The target was the nitrite and sulphite reductase 4Fe-4S region from Bacillota.

Target sequence, possibly a single domain: MFKHLSPTPKTFIGYTISCTGKEFCNLAIVETKKKAKQVIEYLDSKIKLDTPIRIHFTGCPNSCGQKHIADISLQGALIKTDTSCDEAFTIWLGGTLNNTGKFAENLNLRVKSDSVHLVIEKIVLFFKNNKLENEVFNEFVSRIGIDEIKKNI

Starting nanobody, numbered sequentially along the chain: QVQLVESGGGLVQPGGSLRLSCAASGFTYYTNSMGWYRQAPGKQRELVARFREYIEDEYADSVKGRFTISGDNAKNTVYLQMNSLKPEDTAVYYCNADFYRGRGPGDGYDYWGQGTQVTVSS

Predicted starting complex, target first:
């Protein structure tokens, strides 16, 4: 008889990139440390995958080019209404550390921060349910295309 | 059975305004998004504006700053406020609703209204 000595490795790996200063007049810096924890814990509780997904969080638009190597990158943004500015993220998909010629692609959407975990869940479930055997996330994004992924969120 | 009914089209002079309405009925499933498309004679149907839950409203470049999409959750209605209308905005405007059940491709349904004519001329 045996016991497994190791727990299942984490599927979702979150990383935050700090942004400095208040460069946006009348705008707040989007909080990322608490958001990263919330999103990762939510996804770990909901979805099991046999491949890891790396998710980078940046609270400021000035570093967007430096983080295009993650599977999913969230870049802080704002949605302006008549009466307020709501914290949001833009979403970039399909980057990889081990493929220097492939950068993440922009979904060209701004997603409300309070609900971004729900949109990421839709993207990850779409991947899980439609990936080929042994296909990793960046390959899926390249095969399916950003426009098709966008239709399914 | 889902039905989408557009209203609010008509004839207007350049620089004028119209407000289109689309009422959805006959369905209880969650809508993924609602939007407006338009088709001028001899041209392909094109997106004008789209609303998605949790996501900033999307607009065609040609209408940004002039058109505003909005919704009324209590009435299952989406609106398109069209200001500063131009002759090139002349088209049949179609309401579209897209239902998504969250399970992947093929789980959604795509519904269209009958269209409402908008004519902008002197």
């Amino acid at each position: 008889m045996f016991k497994h000595l190791s727990p299942t490795p984490k599927t979702f790996i979150g990383y935050t990139i700090s942004c400095t200063g208040k460069e946006f007049c009348n705008l707040a810096i989007v909080e990322t440390k608490k958001k990263a924890k919330q999103v990762i814990e939510y996804l770990d509780s909901k979805i099991k995958l046999d491949t890891p997904i790396r998710i980078h969080f940046t609270g400021c638009p000035n570093s967007c080019g430096q983080k295009h190597i993650a599977d999913i990158s969230l870049q802080g943004a704002l949605i302006k209404t008549d009466t307020s500015c709501d914290e949001a993220f833009t979403i970039w998909l399909g980057g990889t550390l081990n493929n220097t010629g492939k950068f993440a692609e922009n979904l060209n959407l701004r997603v409300k921060s309070d609900s971004v975990h729900l949109v990421i869940e839709k993207i990850v479930l779409f991947f899980k349910n439609n990936k080929l055997e042994n296909e990793v996330f960046n390959e899926f994004v390249s095969r399916i295309g950003i426009d098709e992924i966008k239709k399914n969120i | 059975q889902v039905q989408l009914v557009e209203s609010g089209g008509g004839l207007v002079q350049p620089g004028g305004s119209l407000r289109l309405s689309c009422a959805a009925s006959g369905f209880t499933y969650y809508t993924n998004s609602m939007g407006w498309y338009r088709q001028a004679p001899g041209k392909q149907r094109e997106l004008v504006a789209r609303f998605r839950e949790y996501i900033e409203d999307e607009y065609a470049d040609s209408v940004k700053g002039r058109f505003t999409i909005s919704g009324d959750n209590a009435k299952n209605t989406v609106y398109l406020q069209m200001n500063s209308l131009k002759p090139e905005d002349t088209a049949v405007y179609y309401c579209n609703a897209d239902f998504y059940r969250g399970r992947g491709p093929g789980d959604g349904y795509d519904y269209w209204g009958q269209g409402t004519q908008v004519t902008v001329s002197s």

Every structure described here, and every gain, loss or lack of change in binding, was computed rather than measured.

Trial 1 made the binder mutations N32Y, R52Y, D57N and R101K. Asn32 in CDR1 had hydrogen-bonded to the backbone of target Ile153, Arg52 in CDR2 had grazed target Leu109 and Lys150, and the other two had no lasting contacts. Predicted affinity fell, so the starting design remained the parent sequence. The variant could not be placed reliably on the target, and no single mutation could be blamed.

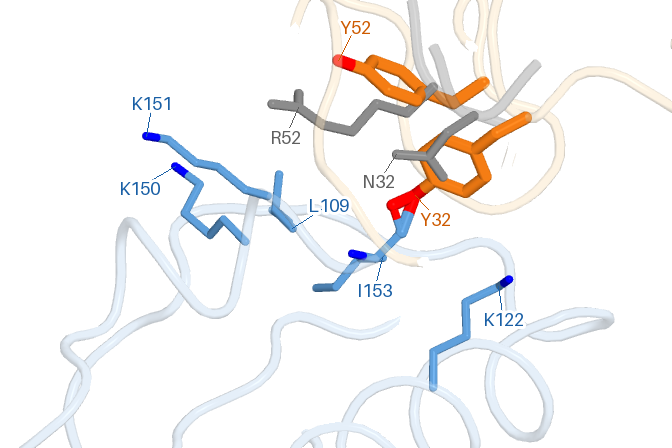
N32Y and R52Y, with old side chains in gray, new ones in orange, and target residues including Leu109, Lys150 and Ile153 in blue. In every panel, a dashed line is a polar contact in that particular model; the description keeps to bonds found in a majority of the models.

Trial 2 paired N32Y with I55P, replacing both the hydrogen-bonding asparagine and a CDR2 isoleucine that rested against target Leu109 and Val111. This was a far poorer predicted binder, with no dependable pose. Proline restricts the backbone and may have distorted the stretch where binder Tyr54 and Glu56 formed main-chain hydrogen bonds to the target, although N32Y could also have contributed.

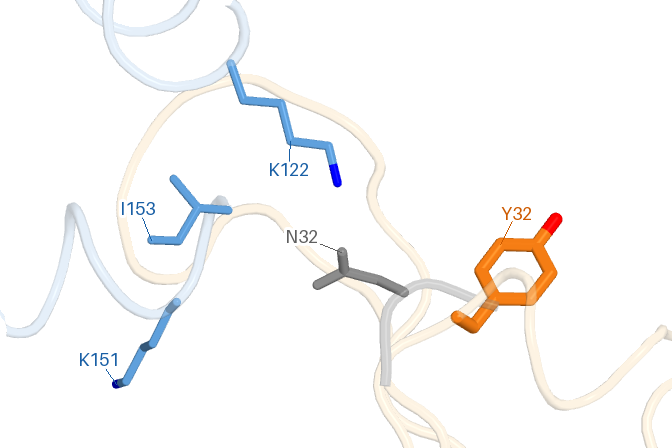
N32Y overlaid on the parent's pose, near target Lys122, Lys151 and Ile153.

Trial 3 combined N32S, Y54S, E58P and R103Y. Besides Asn32, these replaced Tyr54, which lay against target Ser115, Leu118 and Val119; Glu58, which formed a salt bridge with target Lys150; and Arg103 in CDR3, whose backbone bonded to target Asn129. Predicted affinity fell sharply. No reliable complex emerged, perhaps because all three loops were disturbed at once.

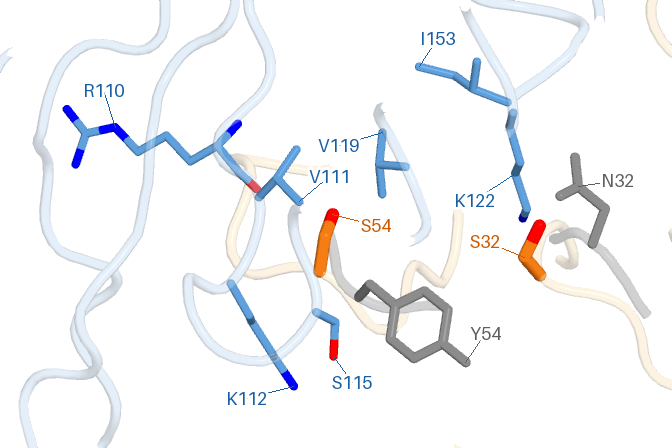
Y54S and N32S overlaid on the parent's pose, with target Lys112, Ser115, Val119 and Ile153.

Trial 4 tested N32I alone, again replacing the partner of target Ile153. The mutation was predicted to be harmful, and the pose became uncertain. An isoleucine side chain cannot form hydrogen bonds, so the starting interface may have depended on that polar link.

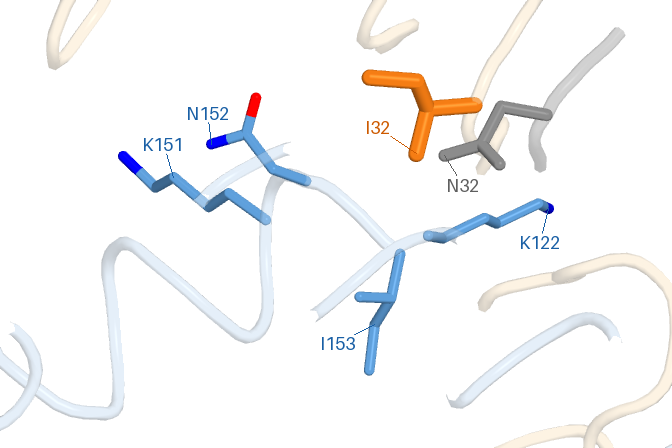
N32I beside target Lys122, Lys151, Asn152 and Ile153.

Trial 5 introduced D98Y in CDR3, where the aspartate had only brushed target Lys151. Predicted affinity rose, and the variant became the parent sequence. Tyr98 lay against target Lys151 and Asn152 and hydrogen-bonded to the latter, probably because its ring offered more reach and surface while still ending in a polar group. Binder Tyr100 also gained contacts with target Phe126 and Asn130, although binder Glu58 lost its salt bridge.

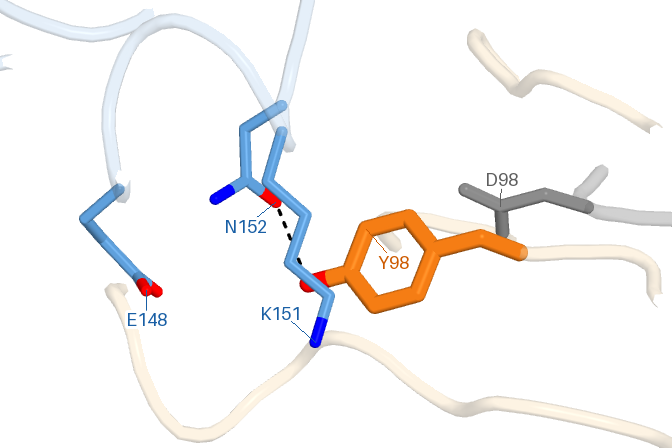
D98Y with target Glu148, Lys151 and Asn152.

Trial 6 made T31D at a CDR1 position with no persistent target contact. The result was a poorer predicted binder. Asp31 found no partner either, but binder Arg52 and Ile55 gained contact with target Ile153 while binder Tyr98 lost its hold on target Asn152. The new charge may therefore have acted indirectly.

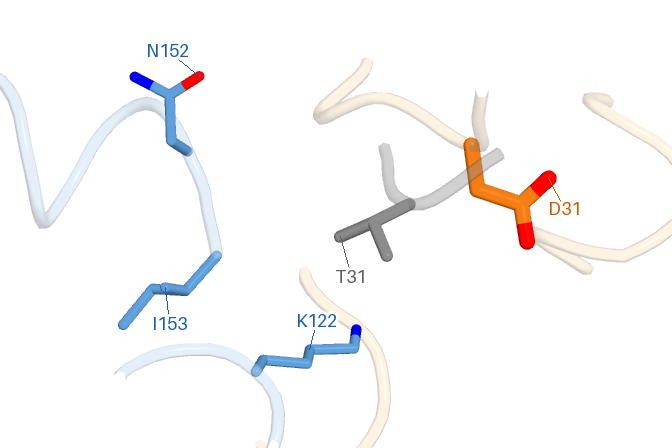
T31D with target Lys122, Asn152 and Ile153.

Trial 7 joined N32S to the reversion Y98D. Asn32 by now only skimmed target Ile153, whereas Tyr98 engaged target Lys151 and Asn152. The pair was predicted to be harmful. Ser32 made only glancing contacts, Asp98 made no steady ones, and binder Tyr100 let go of target Phe126 and Asn130. Since this undid gains from trial 5, losing the tyrosine was the likelier cause.

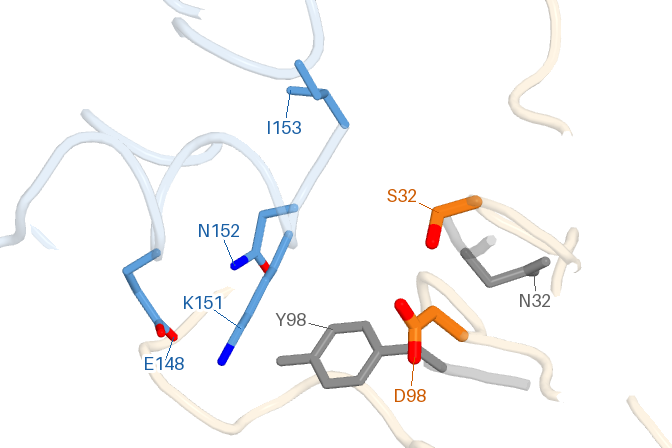
Y98D and N32S near target Glu148, Lys151, Asn152 and Ile153.

Trial 8 brought together N32I and I55V. Asn32 had its faint contact with target Ile153, and Ile55 sat against target Leu109 and Val119. This was a better predicted binder, and both mutations entered the parent sequence. Ile32 lightly touched target Lys122 and Ile153, and Val55 stayed on target Leu109. Binder Arg52 settled against target Ile153, while binder Glu56 and Glu58 formed salt bridges with target Arg110 and Lys150, respectively, although binder Tyr100 lost contacts. The smaller valine may have let CDR2 seat more closely, and unlike in trial 4, Asn32 had no hydrogen bond to lose. Neither mutation could be credited separately.

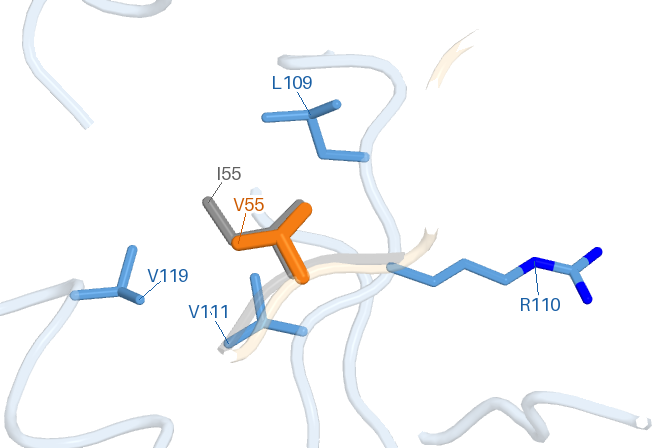
I55V with target Leu109, Arg110, Val111 and Val119.

Trial 9 altered CDR3 with R101D and G106P. Arg101 had no regular partner, while the Gly106 backbone hydrogen-bonded to target Asn152. Predicted affinity fell. Neither new residue held onto the target, binder Tyr100 lost a bond to the backbone of target Asn152, and binder Pro105 left target Lys122 and Leu125. Either the charge reversal or the stiffer backbone could have reshaped this version of the loop.

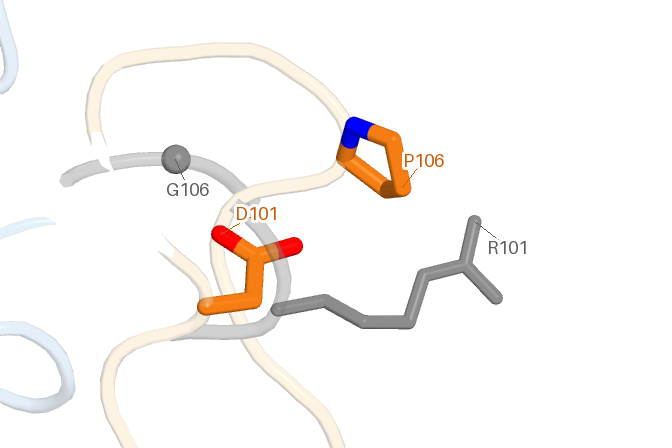
G106P and R101D, with the old binder overlaid on the new pose and no target residue near enough to draw.

Trial 10 carried R52Y, V55I, Y98W and D110N. Arg52 and Val55 had shared target Leu109, Arg52 also reached target Ile153, Tyr98 held target Lys151 and Asn152, and Asp110 in CDR3 formed a salt bridge with that lysine. The set was predicted to be very harmful. Without a trustworthy pose, crowding by larger side chains and loss of the charge pair were only possible explanations.

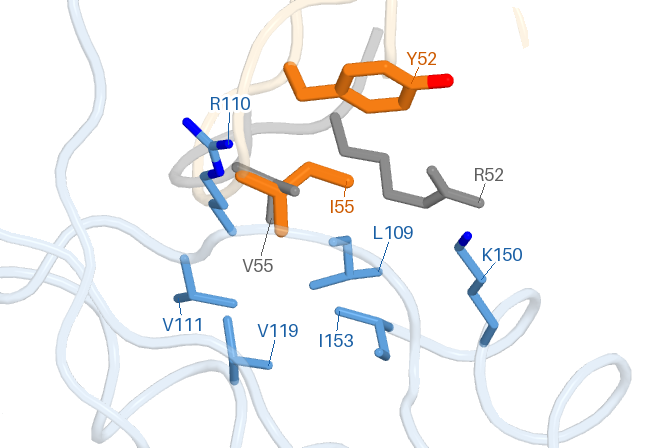
V55I and R52Y with target Leu109, Val111, Lys150 and Ile153.

Trial 11 comprised Y29D, I32N, Y98D and R101D. Tyr29 in CDR1 and Arg101 lacked stable contacts, Ile32 grazed target Lys122 and Ile153, and Tyr98 lay on target Lys151 and Asn152. Predicted affinity fell steeply. The binder shifted, with Asn32 bonding to the backbone of target Lys151, Asp98 scarcely reaching that lysine, and Asp29 and Asp101 unengaged. Removing Tyr98 probably contributed, though the added negative charge could also have mattered.

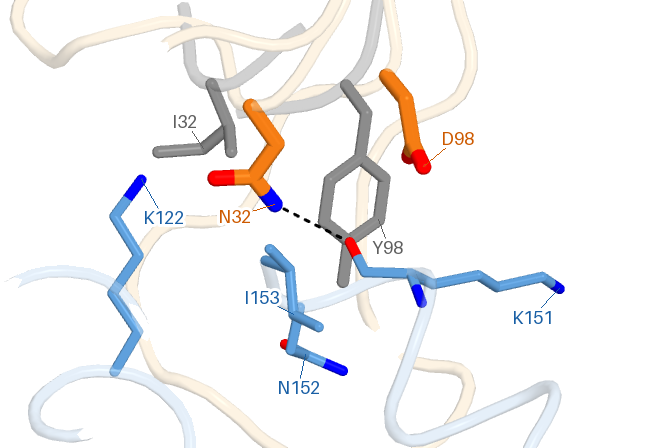
I32N and Y98D with target Lys122, Lys151, Asn152 and Ile153.

Trial 12 made V55E, replacing the valine that rested on target Leu109. The variant was a much poorer predicted binder. Its pose moved, leaving Glu55 just touching target Lys150 and breaking the main-chain bond between binder Tyr54 and target Lys112. Burying a carboxylate against nonpolar side chains is costly because it must shed water, which likely drove the rearrangement.

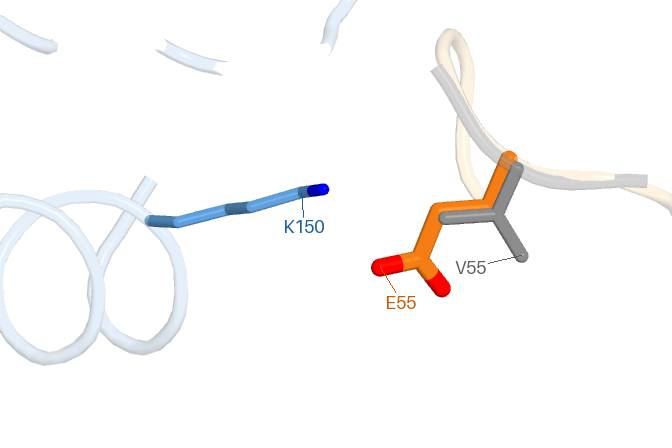
V55E and target Lys150, with the old binder overlaid on the new pose.

Trial 13 tested Y54S alone. Tyr54 had leaned on target Ser115 and Leu118 and bonded, backbone to backbone, with target Lys112. Predicted affinity was essentially unchanged, and the parent sequence kept its tyrosine. Ser54 preserved the backbone bond and added a hydrogen bond to target Ser115, which may have offset the missing ring.

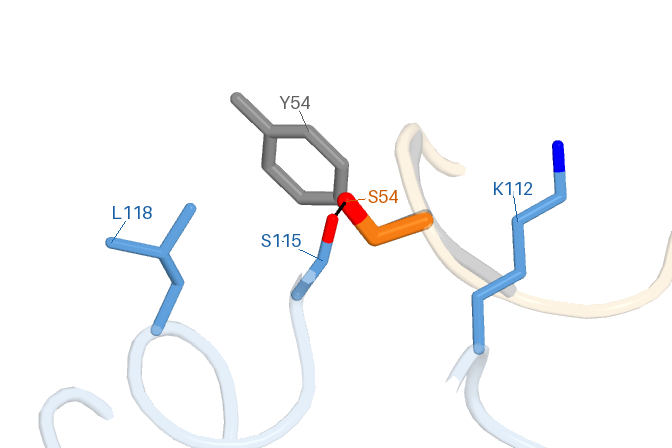
Y54S beside target Lys112, Ser115 and Leu118.

Trial 14 combined Y30K in CDR1 with G106P, D107G and G108A in CDR3. Of the old residues, only Gly106 had a steady contact, its backbone bond to target Asn152. The combination was predicted to be helpful and became the parent sequence. Pro106 rested on target Asn129, while Ala108 lay against target Lys151 and bonded through its backbone to target Asn152, which binder Tyr98 released. Gly107 made only light contacts and Lys30 no lasting ones. A flexible glycine next door may have accommodated the proline better than in trial 9, but no mutation was isolated.

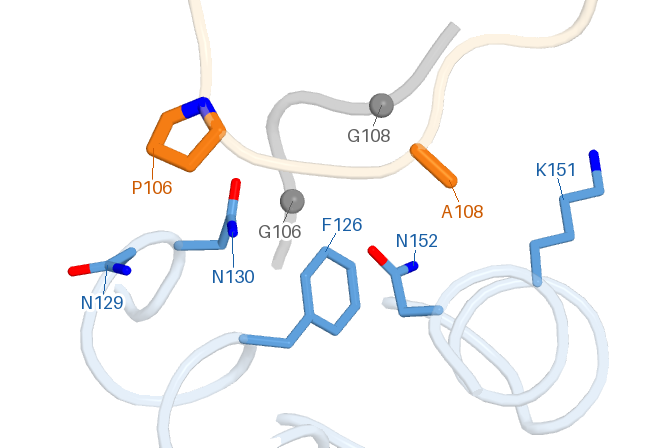
G106P and G108A with target Phe126, Asn129, Asn130, Lys151 and Asn152.

Trial 15 applied R101D alone to an arginine that still had no consistent target contact. Predicted affinity fell. Asp101 was also unengaged, but binder Tyr100 lost its bond to target Asn152 and binder Pro106 left target Asn129. Direct contacts at position 101 did not explain this; the arginine may have supported the loop's shape or charge balance.

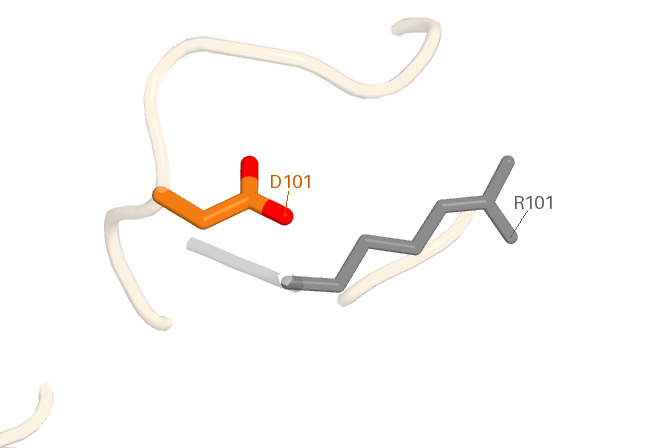
R101D, with the old binder overlaid on the new pose and no target residue near enough to draw.

The best design came from trial 14 and carried Y30K, N32I, I55V, D98Y, G106P, D107G and G108A. It was a far better predicted binder than the start, with a confidently modelled interface.

Its sequence was: QVQLVESGGGLVQPGGSLRLSCAASGFTYKTISMGWYRQAPGKQRELVARFREYVEDEYADSVKGRFTISGDNAKNTVYLQMNSLKPEDTAVYYCNAYFYRGRGPPGAYDYWGQGTQVTVSS

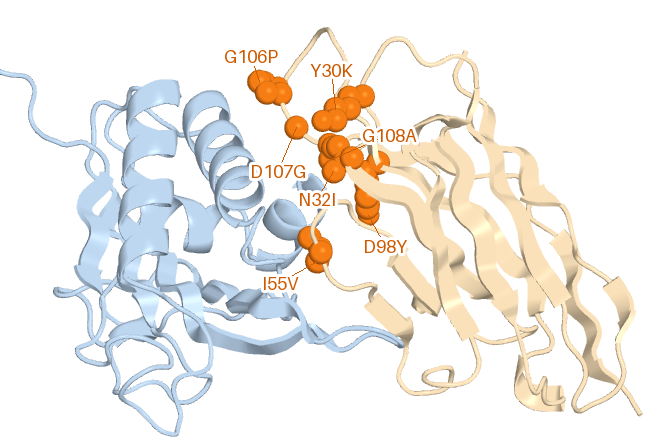
The final complex, with the target in pale blue, the binder in pale orange and side chains that differ from the start as orange spheres.

Against this target, the predictions favored a CDR2 whose backbone at positions 54 and 56 paired with target Lys112 and Arg110. Position 54 accepted tyrosine or serine, while 55 suited a compact nonpolar side chain against target Leu109. Around these, binder Glu56 and Glu58 matched the charges of target Arg110 and Lys150, and binder Arg52 spanned target Leu109 and Ile153.

At the target's C-terminal end, Lys151 to Ile153, the predictions favored binder Tyr98, the clearest single gain, accompanied by Tyr100 and a small Ala108. Binder Ile32 there, and Pro106 against target Asn129, were favored only in combination with other mutations. The predictions argued against glutamate at binder position 55, aspartate at 31, 98 or 101 and, less certainly, proline within CDR2 or tyrosine at 32 and 52.